Researcher: The target is an HNH nuclease domain-containing protein from Myroides, and the binder is an antibody Fv with a heavy chain (HC) and a light chain (LC), each numbered straight along its sequence.
Target sequence: MKYAKPKGIKPISDKRKTEIQQYTILRKEFLSDPKNQICPITKQPTTDVHHKKGRVGSLFLDTRYWLAVSREGHRIIEENPEWAKENGYSLNRLN
Starting binder, HC then LC: VH: EVQLQQSGTVLARPGASVKMSCKASGYTFTKYYMHWVKQRPGQGLEWIGTILPRFNVTSYNQKFKGKAKLTAVTSASTAYMEVSSLTNEDSAVYYCTRDDVLSRDGLDYWGQGTSVTVSS VL: DVLMTQTPLSLPVSLGDQASISCRSSQSLLNSDDINLLEWYLQKPGQSPKLLIYKASERASGVPDRFSGSGSGTDFTLKISRVEAEDLGVYYCFQFRSSQTFGGGTKLEIK
The structures and the changes in binding discussed here are all computed by models; none has been measured. The first step is HC p.Phe55Val, in CDR-H2. How does it fare?

Modeller: Predicted binding is much weaker, so the starting design stays the parent. In the parent, HC Phe55 lies against target Ile76, Asn80 and Trp83. With Val55 the model settles on no reliable pose. Val is smaller and has no aromatic ring, so it probably fills this partly greasy patch less well.

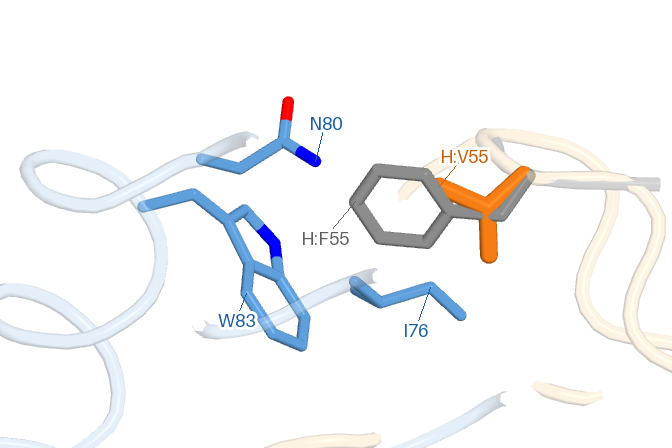
HC p.Phe55Val, laid onto the earlier design's pose, near target Ile76, Asn80 and Trp83; the old side chain is gray, the new one orange and the target blue. Dashes in these pictures mark polar contacts in a single prediction; some don't hold up in repeat predictions, and the text doesn't count them.

Researcher: What about LC p.Ser32Glu, in CDR-L1?

Modeller: It is expected to hurt, and the parent is unchanged. LC Ser32 only grazes target Lys35 and Asn36, and the Glu32 variant has no dependable pose to compare. An acid near a lysine sounds favorable, but LC Asp34 already forms a salt bridge with target Lys35, so a second acid may add little. The contacts don't show why it should do harm.

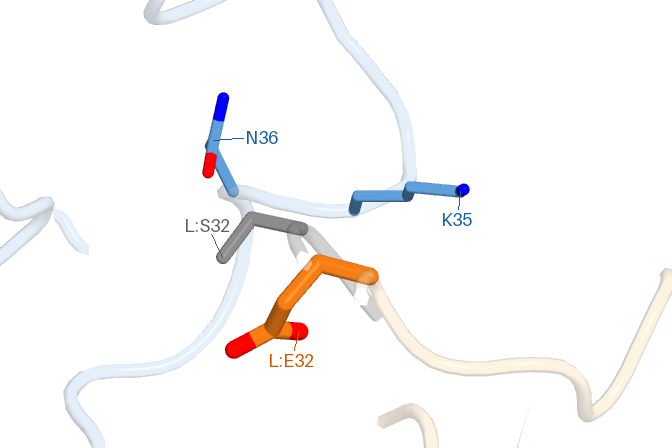
LC p.Ser32Glu, with target Lys35 and Asn36.

Researcher: Back in CDR-H2, how does HC p.Phe55Tyr do?

Modeller: Predicted binding is about level, so the mutation isn't carried forward. The binder sits differently here: Tyr55 leaves Asn80 and Trp83, rests on target Ile41, Thr42, Glu72 and Ile76, and hydrogen-bonds to Glu72. Tyr keeps the aromatic ring and adds a hydroxyl, which may be why this position tolerates it.

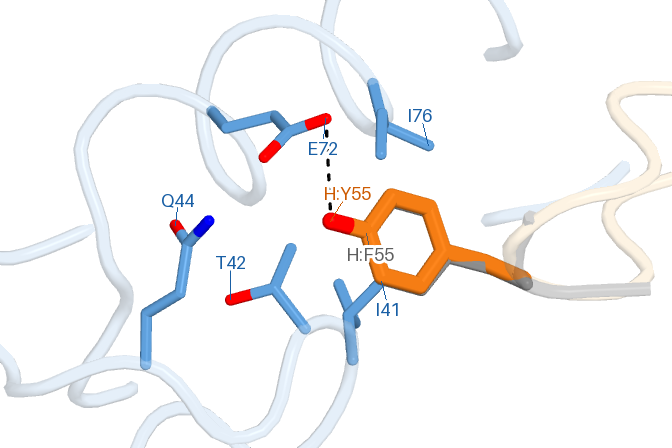
HC p.Phe55Tyr, with the old binder laid onto the new pose, near target Ile41, Thr42, Gln44, Glu72 and Ile76.

Researcher: Now a pair in CDR-L3: LC p.Arg97Tyr/p.Ser98Gly. What is the prediction?

Modeller: It comes out ahead, and both mutations enter the parent. LC Arg97 packs against target Pro34 and hydrogen-bonds to its backbone. Tyr97 covers both Pro34 and Lys35, and its side chain bonds to the backbone of Lys35 instead. Position 98 makes only slight contact with target Ile38 before and after. Losing a positive charge beside a lysine plausibly helps, but the pair was tried together, so neither mutation can claim the gain.

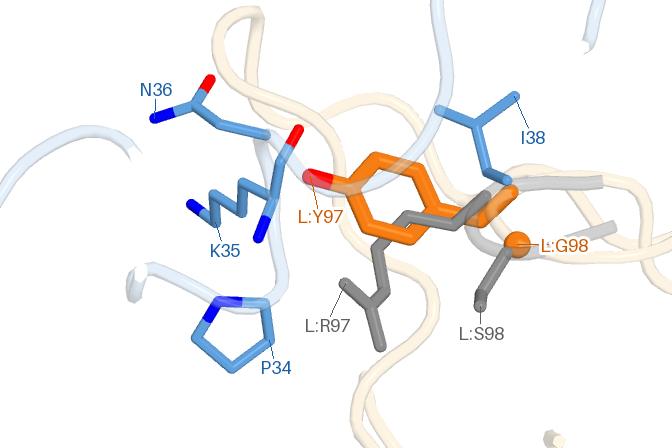
LC p.Arg97Tyr/p.Ser98Gly, with target Pro34, Lys35, Asn36 and Ile38.

Researcher: What if that tyrosine is removed, in LC p.Leu30Gln/p.Tyr97Ala?

Modeller: Predicted binding barely moves, and the parent keeps Leu30 and Tyr97. Ala97 gives up the packing on target Pro34 and Lys35 and the hydrogen bond, leaving a faint touch on Ile38. Residue 30, in CDR-L1, brushes Lys35 either way. So Tyr97's contacts may be worth less than they look, unless Gln30 makes up for their loss; this pair can't settle which.

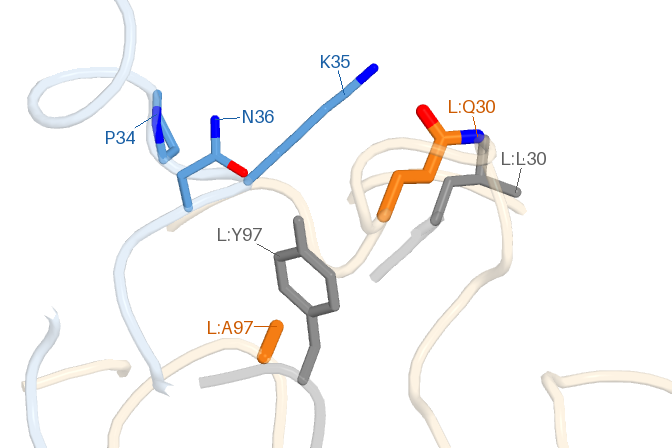
LC p.Leu30Gln/p.Tyr97Ala, with target Pro34, Lys35 and Asn36.

Researcher: The next step spans both chains: HC p.Val57Gln/LC p.Leu30Tyr. Does it help?

Modeller: No, it is predicted to weaken binding greatly, and the parent stands. HC Val57, in CDR-H2, packs on target Thr42 and Glu72, while LC Leu30 only skims Lys35. Neither new residue has a trustworthy pose. Swapping a compact, greasy side chain for a longer polar one at HC 57 is a plausible cause, but LC Tyr30 could share the blame.

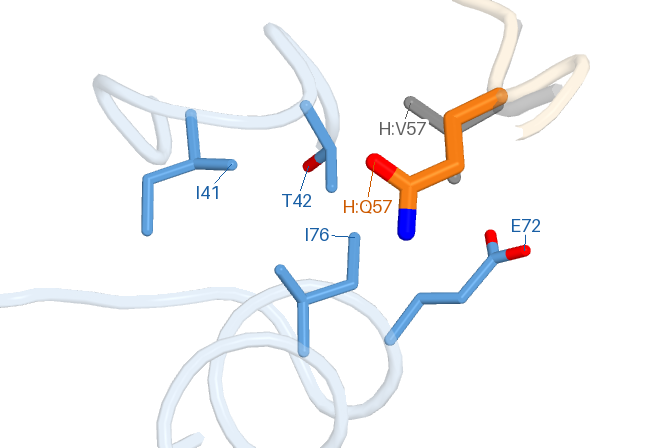
HC p.Val57Gln, laid onto the earlier design's pose, near target Ile41, Thr42, Glu72 and Ile76.

Researcher: And HC p.Arg104Gly, in CDR-H3?

Modeller: It comes out behind in the prediction, so Arg104 stays. Neither Arg104 in the current parent nor Gly104 holds a lasting contact with the target, so the contacts give no explanation. An effect on the shape of the flexible loop is possible, since glycine is the least restrained residue, but that is a guess.

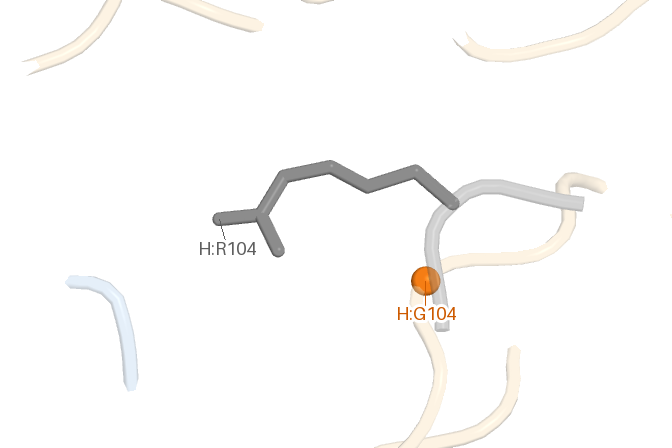
HC p.Arg104Gly, with no target residue close enough to be drawn.

Researcher: In the same loop, what does HC p.Asp99Glu do?

Modeller: Predicted binding is stronger, and Glu99 joins the parent. HC Asp99 has no steady partner on the target, whereas Glu99 forms a salt bridge with target Lys43. HC His35 also comes to rest on Lys43. Both residues are acidic, so the likely difference is Glu's slightly longer side chain, which can bring the charge to the lysine.

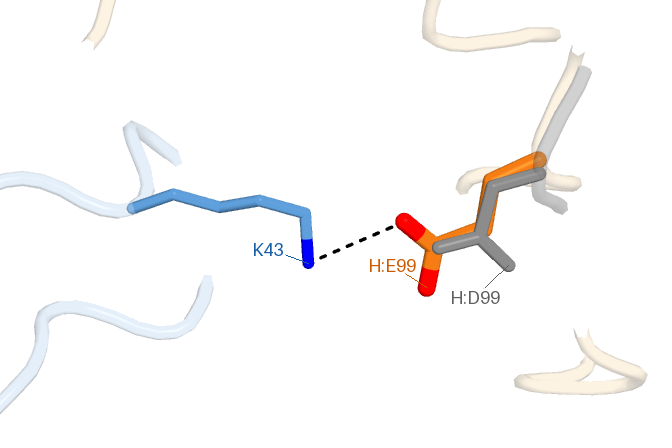
HC p.Asp99Glu, with target Lys43.

Researcher: Then HC p.Tyr33Thr/p.Ser59Arg, one mutation in CDR-H1 and one in CDR-H2?

Modeller: Predicted binding is far weaker, and the parent is kept. HC Tyr33 packs on target Ile41 and Lys43, and its side chain hydrogen-bonds to the backbone of Pro40 and Ile41. HC Ser59 packs on Lys43 and bonds to its backbone. The variant has no clear pose at either position. Thr lacks the aromatic ring, and Arg puts a positive charge near a lysine; either could be to blame, or both.

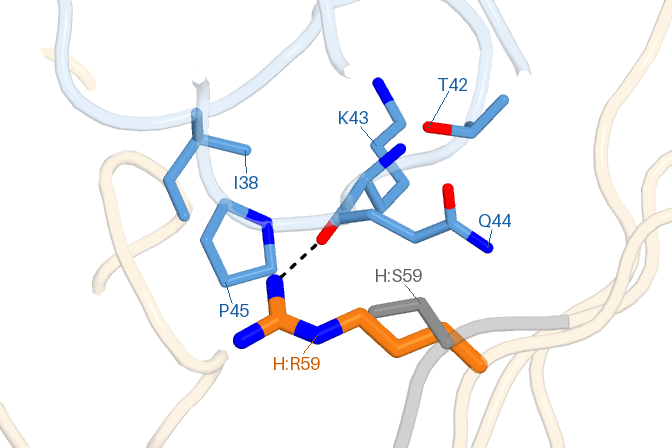
HC p.Ser59Arg, with target Ile38, Thr42, Lys43, Gln44 and Pro45.

Researcher: Position 59 again, with two light-chain changes: HC p.Ser59Leu/LC p.Asn31Ile/p.Ser32Gly. Is that any better?

Modeller: It is expected to hurt badly, and the parent doesn't change. HC Leu59 still packs on target Lys43 but loses Ser59's hydrogen bond to the backbone there, as its side chain has no polar group to make one. HC Thr58's backbone bond to Gln44, HC His35's packing on Lys43 and LC Tyr97's packing on Pro34 vanish too. HC Leu102 gains contact with Tyr89, without rescuing the design. LC 31 and 32 stay at the fringe of Lys35. The lost bond is a reasonable suspect, though three mutations are mixed here.

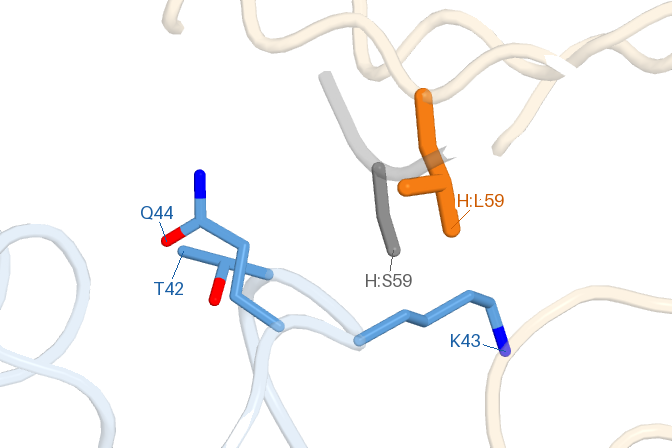
HC p.Ser59Leu, with target Thr42, Lys43 and Gln44.

Researcher: What about a heavy-chain triple, HC p.Met34Ile/p.Leu102Gly/p.Arg104Gly?

Modeller: This one is predicted to strengthen binding, and all three mutations enter the parent. The contacts don't account for it. HC Met34, in CDR-H1, has no lasting target contact before or after. Leu102 packs on target Asn87, while Gly102 merely grazes Tyr89. Arg104's light touch on Pro40 disappears, as does LC Tyr97's packing on Pro34. Arg104Gly alone was unfavorable in an earlier parent, so the benefit must depend on its companions or on the changed background.

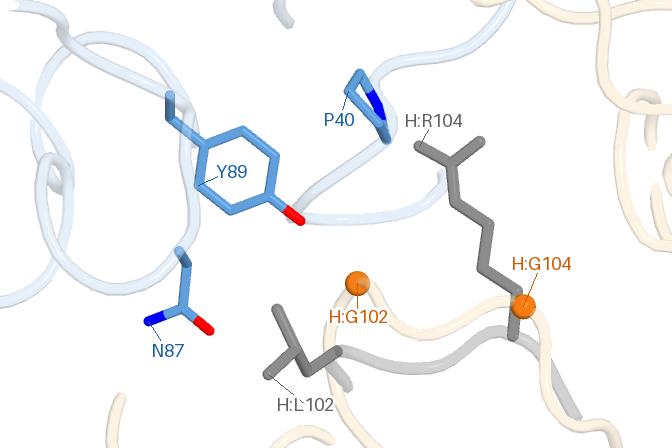
HC p.Leu102Gly/p.Arg104Gly, with target Pro40, Asn87 and Tyr89.

Researcher: Does LC p.Asn31Asp, in CDR-L1, add anything?

Modeller: Predicted binding is essentially unchanged, so Asn31 remains. Residue 31 lies at the edge of target Lys35 in both versions, and LC Tyr97 regains its packing on Pro34. The new negative charge forms no salt bridge, which may be why it brings no benefit.

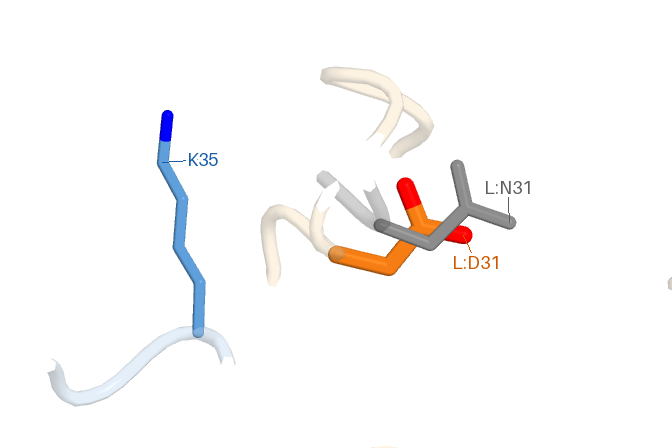
LC p.Asn31Asp, with target Lys35.

Researcher: Tyr55 returns with a partner in HC p.Phe55Tyr/LC p.Gly98Asn. How does the pair do?

Modeller: It falls behind the parent in the prediction and is dropped. HC Tyr55 keeps Phe55's packing on target Ile76, Asn80 and Trp83 and adds a hydrogen bond to Asn80. LC Asn98 now packs on Ile38. LC Tyr97 regains Pro34 but loses its bond to the backbone of Asn36. Since Tyr55 alone was neutral in the starting design, the bulkier Asn98 may be the problem, but the pair doesn't prove it.

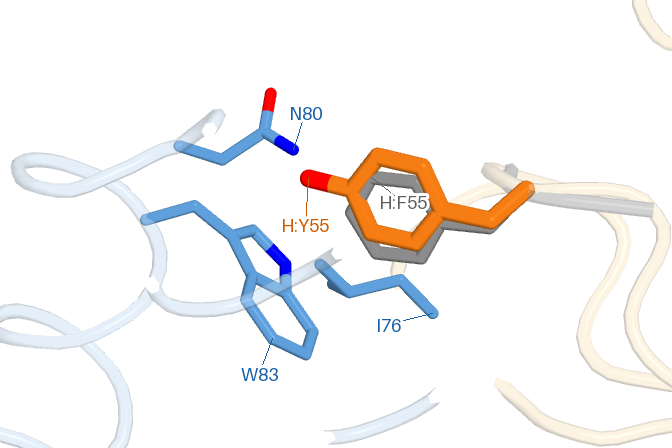
HC p.Phe55Tyr, with target Ile76, Asn80 and Trp83.

Researcher: What does HC p.Tyr33Gly do by itself?

Modeller: It is predicted to weaken binding, and Tyr33 stays. Tyr33's packing on target Ile41 and Lys43 and its hydrogen bonds to the backbone of Pro40 and Ile41 all go, because glycine has no side chain to make them. HC Val101 moves onto Ile41, which evidently doesn't make up the loss.

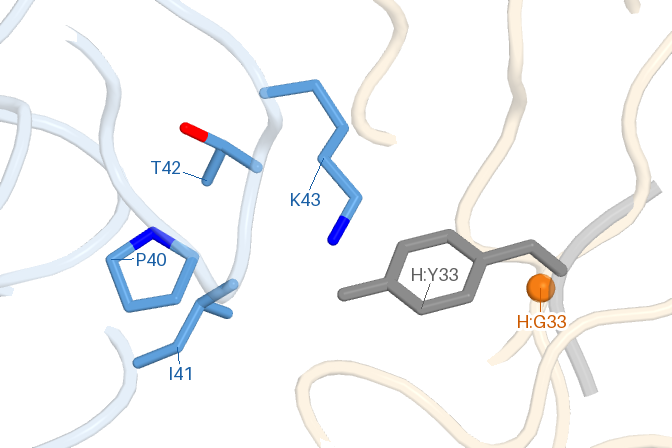
HC p.Tyr33Gly, with target Pro40, Ile41, Thr42 and Lys43.

Researcher: And a polar replacement there, HC p.Tyr33Asn/p.Gly102Asn?

Modeller: Predicted binding is much weaker, and the parent holds. HC Asn33 only just reaches target Lys43, and HC His35 loses its packing there. HC Asn102 gains hydrogen bonds to Asn87 and Tyr89, yet the design still drops. Asn is polar but has no aromatic ring, so it probably can't stand in for Tyr33, though Asn102 may contribute to the loss.

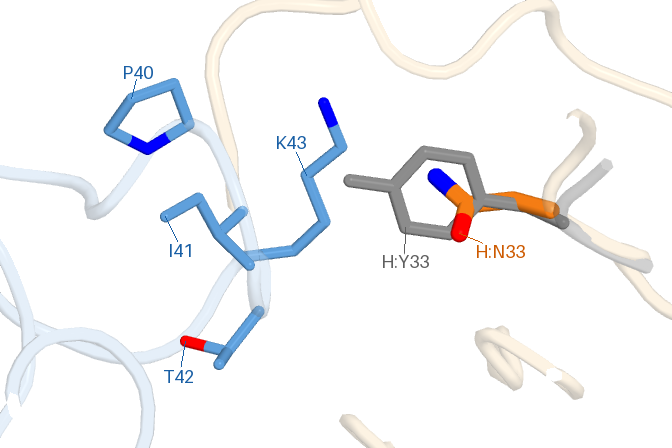
HC p.Tyr33Asn, with target Pro40, Ile41, Thr42 and Lys43.

Researcher: Which design is best overall, then?

Modeller: It is the parent carrying LC p.Arg97Tyr/p.Ser98Gly, HC p.Asp99Glu and HC p.Met34Ile/p.Leu102Gly/p.Arg104Gly. Its predicted binding is far stronger than the starting design's, though the modelled interface earns only moderate confidence.
Best design, HC then LC: VH: EVQLQQSGTVLARPGASVKMSCKASGYTFTKYYIHWVKQRPGQGLEWIGTILPRFNVTSYNQKFKGKAKLTAVTSASTAYMEVSSLTNEDSAVYYCTREDVGSGDGLDYWGQGTSVTVSS VL: DVLMTQTPLSLPVSLGDQASISCRSSQSLLNSDDINLLEWYLQKPGQSPKLLIYKASERASGVPDRFSGSGSGTDFTLKISRVEAEDLGVYYCFQFYGSQTFGGGTKLEIK

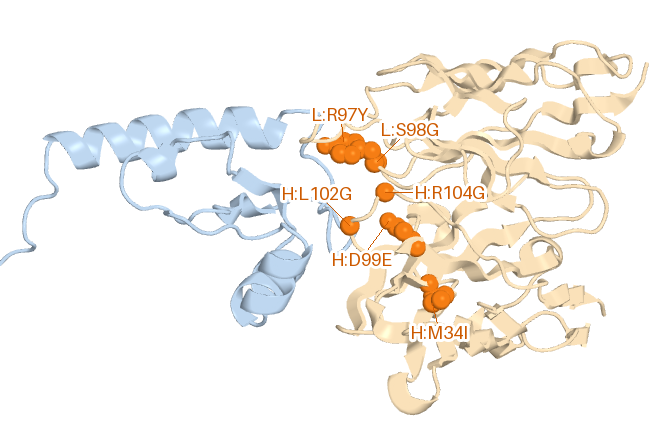
The whole final complex, with the target pale blue, the binder pale orange and the side chains that differ from the start as orange spheres.

Researcher: What does this target want from a binder?

Modeller: The predictions favor a heavy chain that does most of the work. At HC 33 they favor Tyr, which combines a ring with hydrogen bonds to the target's backbone; Gly alone weakens predicted binding, and Thr and Asn fail in pairs. At HC 55 they favor an aromatic against Ile76 and Trp83: Phe is sound, Tyr is neutral alone, and Val is poor. At HC 99, Glu beats Asp by reaching Lys43.

Other lessons are less certain. HC 57 seems to want a small greasy residue and HC 59 a small polar one, but their replacements were tried only in combination. LC Tyr97 arrived with a gain, yet Ala97 held level beside Gln30. Gly at HC 104 hurts alone but belongs to a favorable triple.

As for what to avoid, the predictions speak against shrinking HC 33 or HC 55, and they give reason for caution about Arg near Lys43. Target Lys35 already has LC Asp34, and further acids nearby are neutral at LC 31 and unfavorable at LC 32.